Interviewer: The target is an EfeO-type cupredoxin-like domain-containing protein from Nitrospira: MRFPAAHRAIRSAGLCIGAGLLAACAAVSPGTDSVPTHHIQIQNGVTPQRLDVHVGDEIRWHNLRSEPVKISLLSHLSGSGVSCQTGFSSFGSLDDTATIPPNGYVSLCFSQAGSIQYNVWLNLDDPLRSMTPTARIVVSTRPT

The starting nanobody is: EVQLVESGGGLVQAGGSLRLSCVASGINISGRAMAWYRQPPGNERDWVATIAGGETRYADSVKGRFTVSRDNAKNTLYLQMNSLEPEDTATYYCWDFKLSIWGQGTLVTVSS

Predicted starting complex, target first:
Amino acid sequence: MRFPAAHRAIRSAGLCIGAGLLAACAAVSPGTDSVPTHHIQIQNGVTPQRLDVHVGDEIRWHNLRSEPVKISLLSHLSGSGVSCQTGFSSFGSLDDTATIPPNGYVSLCFSQAGSIQYNVWLNLDDPLRSMTPTARIVVSTRPT
Amino acid sequence: EVQLVESGGGLVQAGGSLRLSCVASGINISGRAMAWYRQPPGNERDWVATIAGGETRYADSVKGRFTVSRDNAKNTLYLQMNSLEPEDTATYYCWDFKLSIWGQGTLVTVSS
Repeated sequence: MRFPAAHRAIRSAGLCIGAGLLAACAAVSPGTDSVPTHHIQIQNGVTPQRLDVHVGDEIRWHNLRSEPVKISLLSHLSGSGVSCQTGFSSFGSLDDTATIPPNGYVSLCFSQAGSIQYNVWLNLDDPLRSMTPTARIVVSTRPT
Repeated sequence: EVQLVESGGGLVQAGGSLRLSCVASGINISGRAMAWYRQPPGNERDWVATIAGGETRYADSVKGRFTVSRDNAKNTLYLQMNSLEPEDTATYYCWDFKLSIWGQGTLVTVSS
């Protein structure tokens, strides 16, 4: 029973966490290559309206509404400025807008320091009255 | 193919006025949710105003100075800008909500 993967717990410590007092699995060092995920909630507005993150962190926008919402970034996204994305792709290329399905999410990882402003439309059938106040993500370099 | 083409930008002194036009082709703009955005040099795009049907909304920084309108017969969206300030210097973009498309922009420079 030879399995290239079976020699491994995966590189993460996932296999052994559920085994109660099996401290040996819990002794696997957390990967230093994991990055935080920050969560933004969309319901009657955007919470938080300002989010401070570091380069490479994942940001997830969660649609807590029962109807789709639209997010529009006020900056053009480039492949060199983004290291991950879910939901910000159109016609095979990165897009500065996304529609977030009910109870779903979209995400980005920014690879460059800067400030990104955006708006969310909470009701696609009433864009005039459903735009949220402009929110901001501040991306900084990691502390040394 | 749908296109939005902005025009009417230029150099104007503070306190002056300009009217920007956004001519649409490939869609009928009547009743559509559309917006004006602006991008100051070296900065992010900022929302300016939205029109949907016969109703409008404005950013606080432009309320009372800017007016959005449209001429359905000419398939054209307008932005009337009065009492211009140097801080209004930007490239102005027309945007369609449903299609999420931009025009190419028109530069407005307000000198003090």

Designer: All structures and binding changes here come from computation, not from experiments.

Interviewer: Numbering straight along each chain, is T50V/T56V in CDR2 a gain or a loss?

Designer: A predicted gain, so it becomes the parent. Thr50 touches the target's Leu128, while Val50 also reaches Trp121 and Met131, plausibly suiting that greasy patch. Position 56 only grazes Leu128 either way. In the framework, binder Glu44 adds links to target Ser115 and Arg136, and binder Asp46 to target Thr134.

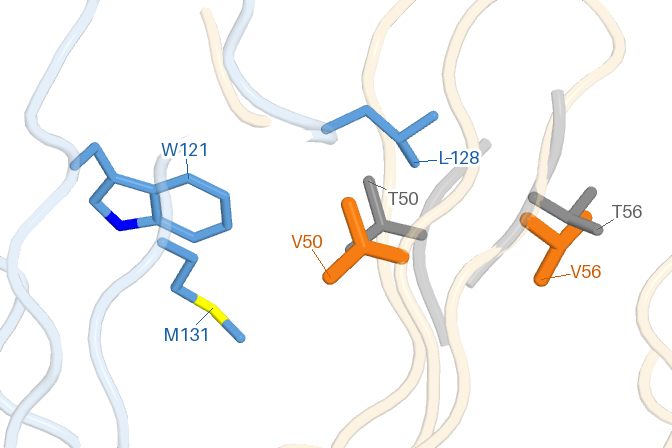
T50V/T56V near target Trp121, Leu128 and Met131, with old side chains gray, new ones orange and target residues blue. Each close-up shows one of several predicted models, with close polar atoms joined by dashes; some don't hold up in repeat predictions, and the text doesn't count them.

Interviewer: Is V56P/K98R/S100L a stronger binder than the parent, or a weaker one?

Designer: Far weaker in the prediction, with no reliable placement on the target. In CDR3, Ser100 hydrogen-bonds to the target's Lys70 and rests against Thr97. Leucine cannot make that side-chain bond, though proline might also distort CDR2. Lys98 hardly meets the target.

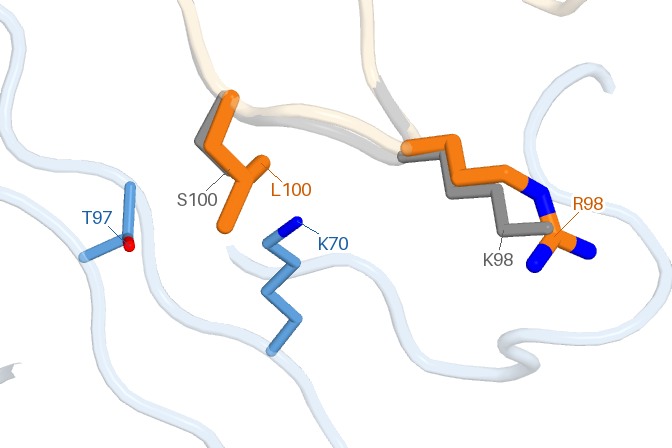
S100L and K98R, overlaid on the parent's pose, near target Lys70 and Thr97.

Interviewer: What does R57D/F97E do to target engagement?

Designer: It is expected to weaken it drastically, leaving no dependable pose. Arg57 in CDR2 lies against the target's Leu128. Phe97 in CDR3 nestles among the target's Lys70, Trp121, Leu124 and Pro127, a largely nonpolar site where a carboxylate is probably costly.

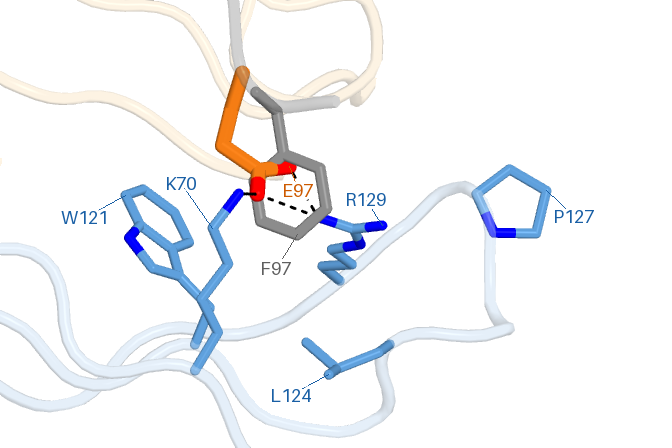
F97E with target Lys70, Trp121, Leu124, Pro127 and Arg129.

Interviewer: Which binds more tightly, A52V/S100Y or the parent?

Designer: The parent, by a wide predicted margin, and the variant's position is uncertain. Ala52 in CDR2 touches the target's Leu128. Valine adds bulk there, while tyrosine may be too large for Ser100's spot beside the target's Lys70.

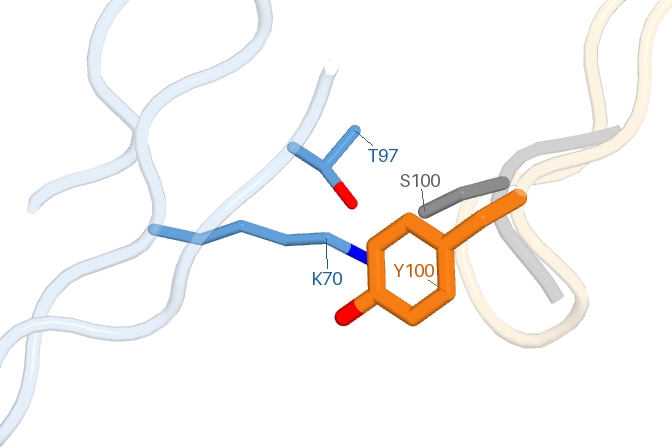
S100Y, overlaid on the parent's pose, near target Lys70 and Thr97.

Interviewer: Would you call R57K/F97I a gain or a loss?

Designer: A predicted loss. Ile97 keeps the backbone hydrogen bond to the target's Lys70 and the contact with Trp121, but gives up packing against Lys70, Leu124 and Pro127. Lys57 only brushes the target's Leu128, and binder Glu44 loses target Ser115 and Arg136. Both smaller side chains seem to cover less surface.

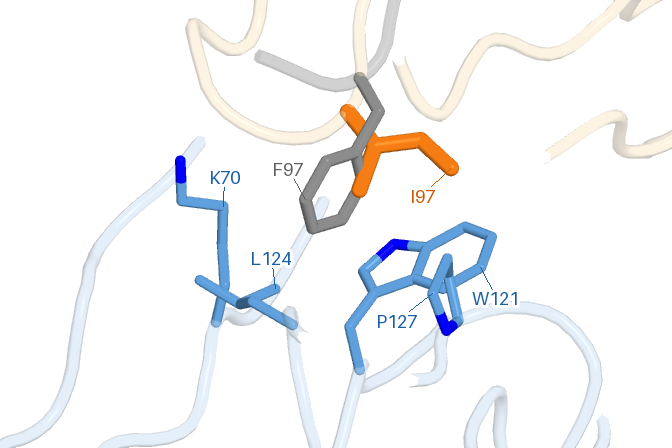
F97I with target Lys70, Trp121, Leu124 and Pro127.

Interviewer: Is R57E/W95F stronger or weaker?

Designer: It is computed to be much weaker and finds no clear binding position. Trp95 in CDR3 leans on the target's Trp121, and phenylalanine offers a smaller ring. Glutamate reverses Arg57's charge beside the target's Leu128. Either edit could be responsible.

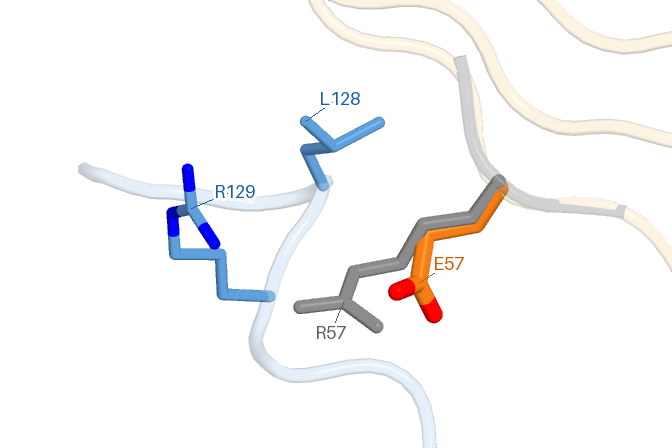
R57E, overlaid on the parent's pose, near target Leu128 and Arg129.

Interviewer: What follows for engagement from A33V/V56Y/R57F?

Designer: A steep predicted drop, with no trustworthy complex. Ala33 in CDR1 sits against the target's Pro127, and positions 56 and 57 flank its Leu128. A branched side chain and two new rings may crowd this target loop.

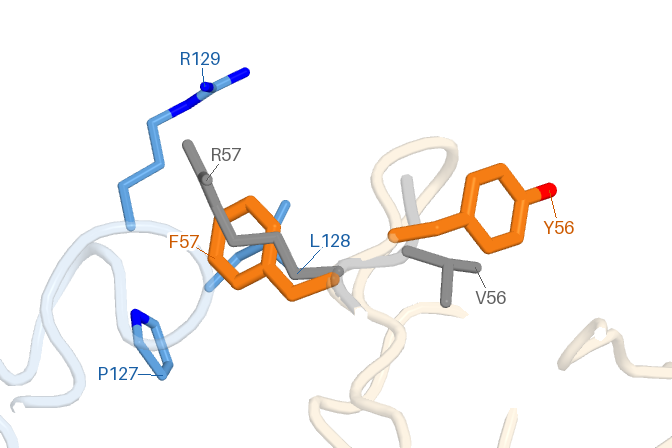
R57F and V56Y, overlaid on the parent's pose, near target Pro127, Leu128 and Arg129.

Interviewer: Between R57G/S100N and the parent, which holds tighter?

Designer: The parent is predicted to, by far, and the variant doesn't settle convincingly. Glycine removes the side chain that meets the target's Leu128. Asparagine is polar but longer than serine, so it may miss the bond to the target's Lys70.

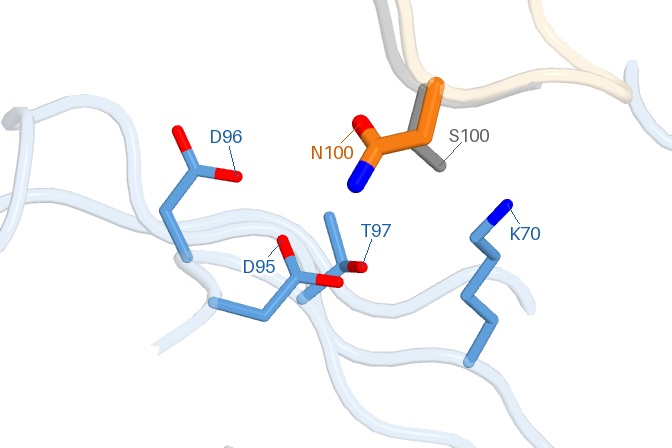
S100N, overlaid on the parent's pose, near target Lys70, Asp95, Asp96 and Thr97.

Interviewer: Gain or loss for F97Y/K98G?

Designer: A wash in the prediction, so the parent stays. Tyr97 keeps Phe97's contacts with the target's Lys70, Trp121 and Pro127 but loses Leu124, while binder Tyr37 gains a hydrogen bond to target Asn119. Lys98 only skims the target's Lys70, which may be why its side chain seems dispensable.

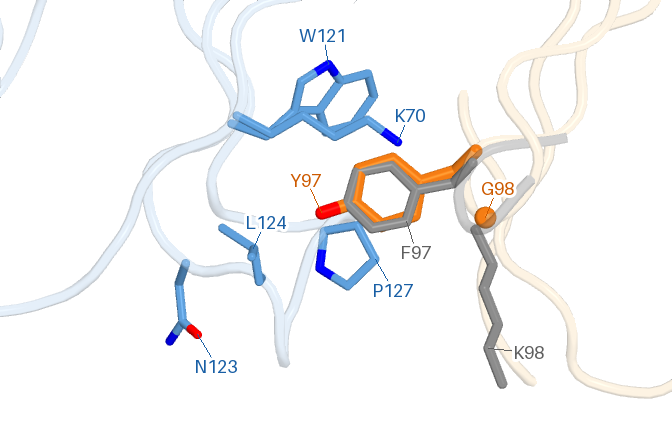
F97Y/K98G with target Lys70, Trp121, Asn123, Leu124 and Pro127.

Interviewer: Does E55D/R57F/F97Y make a stronger binder or a weaker one?

Designer: A far weaker one as modelled, without a credible pose. Glu55 in CDR2 touches the target's Leu128 and forms a salt bridge with Arg129. Aspartate shortens its reach, and phenylalanine replaces the flexible Arg57 nearby. Since Tyr97 is tolerated in the previous variant, suspicion falls on the CDR2 edits.

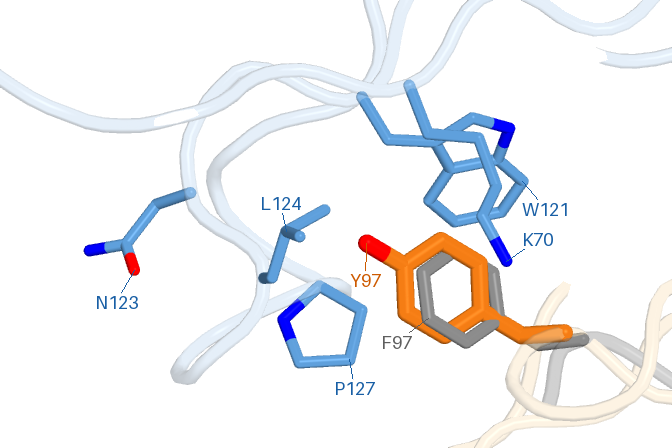
F97Y with target Lys70, Trp121, Asn123, Leu124 and Pro127.

Interviewer: How would S30G/F97W affect engagement?

Designer: It is predicted to strengthen it, and this becomes the parent. Trp97 keeps all of Phe97's partners, and its broader ring may fill the site better. Binder Tyr37 bonds to target Asn119 and binder Arg57 to the target's Met131 backbone, although Val50 loses the target's Trp121. Position 30 in CDR1 has no lasting contact, but an indirect effect is possible.

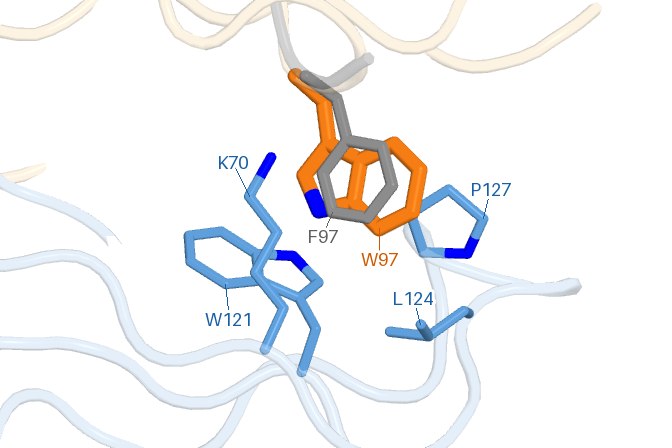
F97W with target Lys70, Trp121, Leu124 and Pro127.

Interviewer: Which binds more tightly, A33Y/S100I or this parent?

Designer: The parent is expected to, by a long way, and the variant cannot be placed with confidence. Tyrosine may not fit where Ala33 meets the target's Pro127, and isoleucine lacks the hydroxyl that Ser100 offers the target's Lys70.

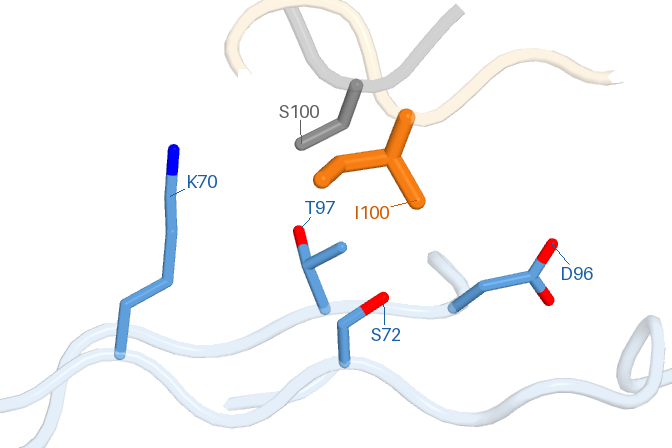
S100I with target Lys70, Ser72, Asp96 and Thr97.

Interviewer: Is V50T/A52L/K98R a gain or a loss?

Designer: A computed gain, and it is the new parent. Leu52 spans the target's Pro127 and Leu128, where alanine touches just Leu128, a plausible hydrophobic benefit. Thr50 keeps Leu128 but drops Met131, so valine is not essential there. Arg98 stays peripheral. Binder Ser100 adds a hydrogen bond to target Ser72, while binder Arg57 loses its Met131 bond and lies against target Arg129 despite their like charges. Binder Asp46 also loses target Thr134. No single edit can take the credit.

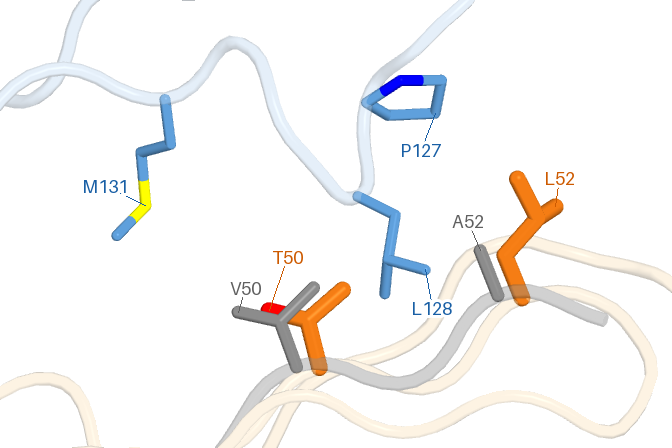
V50T and A52L with target Pro127, Leu128 and Met131.

Interviewer: Stronger or weaker with E55D/R98F/S100R?

Designer: Much weaker by prediction, with no well-defined complex. Ser100 bonds to the target's Lys70 and Ser72, and arginine would bring bulk and positive charge beside that lysine. The shortened acid at 55 or the ring at 98 could also contribute.

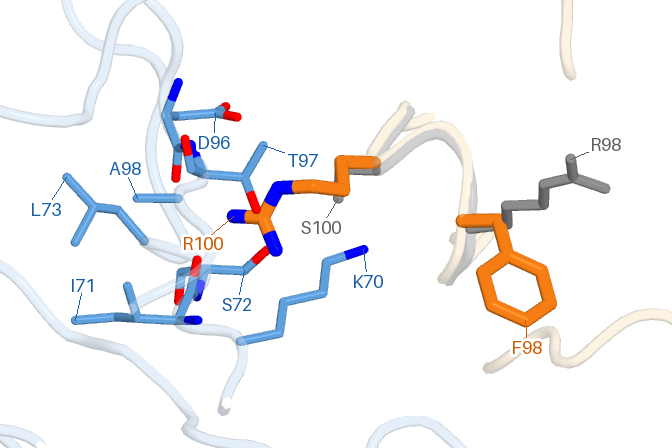
S100R and R98F, overlaid on the parent's pose, near target Lys70, Ser72, Asp96, Thr97 and their neighbors.

Interviewer: What is the consequence of I51K/E55D/V56F for engagement?

Designer: A large predicted decline. Yet Asp55 keeps the target's Leu128 and the Arg129 salt bridge, and Phe56 grazes Leu128 as valine does. Lys51 loses isoleucine's faint touch on Leu128, while binder Arg45 and Ser100 lose hydrogen bonds to target Gln117 and Ser72, respectively. These changes hardly explain the size of the drop. Lysine may disturb a position that usually faces the nanobody's core.

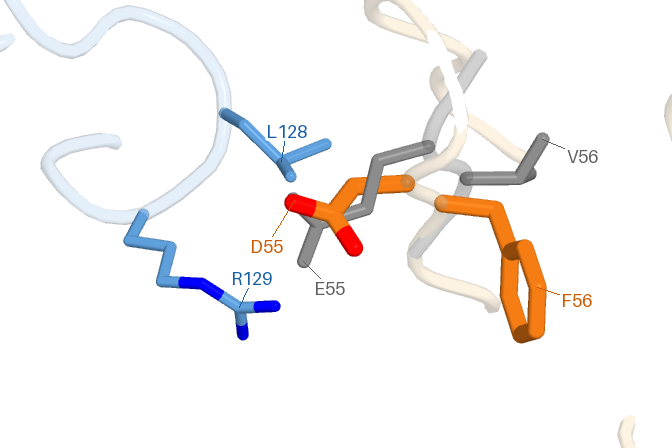
E55D and V56F with target Leu128 and Arg129.

Interviewer: Which design comes out best overall?

Designer: The one carrying S30G/A52L/T56V/F97W/K98R relative to the start. It is predicted to bind far better, though its interface is only moderately certain: EVQLVESGGGLVQAGGSLRLSCVASGINIGGRAMAWYRQPPGNERDWVATILGGEVRYADSVKGRFTVSRDNAKNTLYLQMNSLEPEDTATYYCWDWRLSIWGQGTLVTVSS

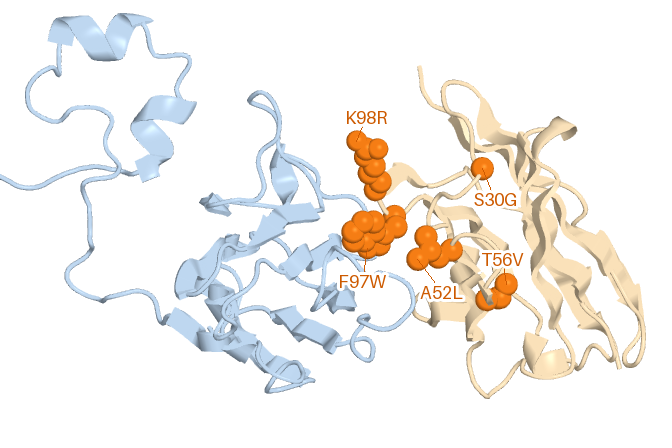
The final complex, with the target pale blue, the binder pale orange and side chains that differ from the start as orange spheres.

Interviewer: What does this target want from a binder?

Designer: The predictions favor nonpolar cover for the target's Trp121 and its loop from Leu124 to Met131. That means a large aromatic at binder position 97, preferably tryptophan, with Trp95 against target Trp121, Leu52 across target Pro127 and Leu128, and threonine or valine at 50. The framework helps too, with Trp47 on target Met131, Tyr37 and Trp102 on target Leu74, and Glu44 bonded to target Ser115.

They also favor keeping the binder's small Ala33, Ser100 for hydrogen bonds to target Lys70 and Ser72, Glu55 opposite target Arg129, and Arg57 along target Leu128. Every variant replacing one of these fares worse, though always alongside other edits. Position 98 is more forgiving. On this evidence, avoid bulk at 33 or 100, an acidic or smaller side chain at 97, a shorter acid at 55, and the loss of arginine at 57.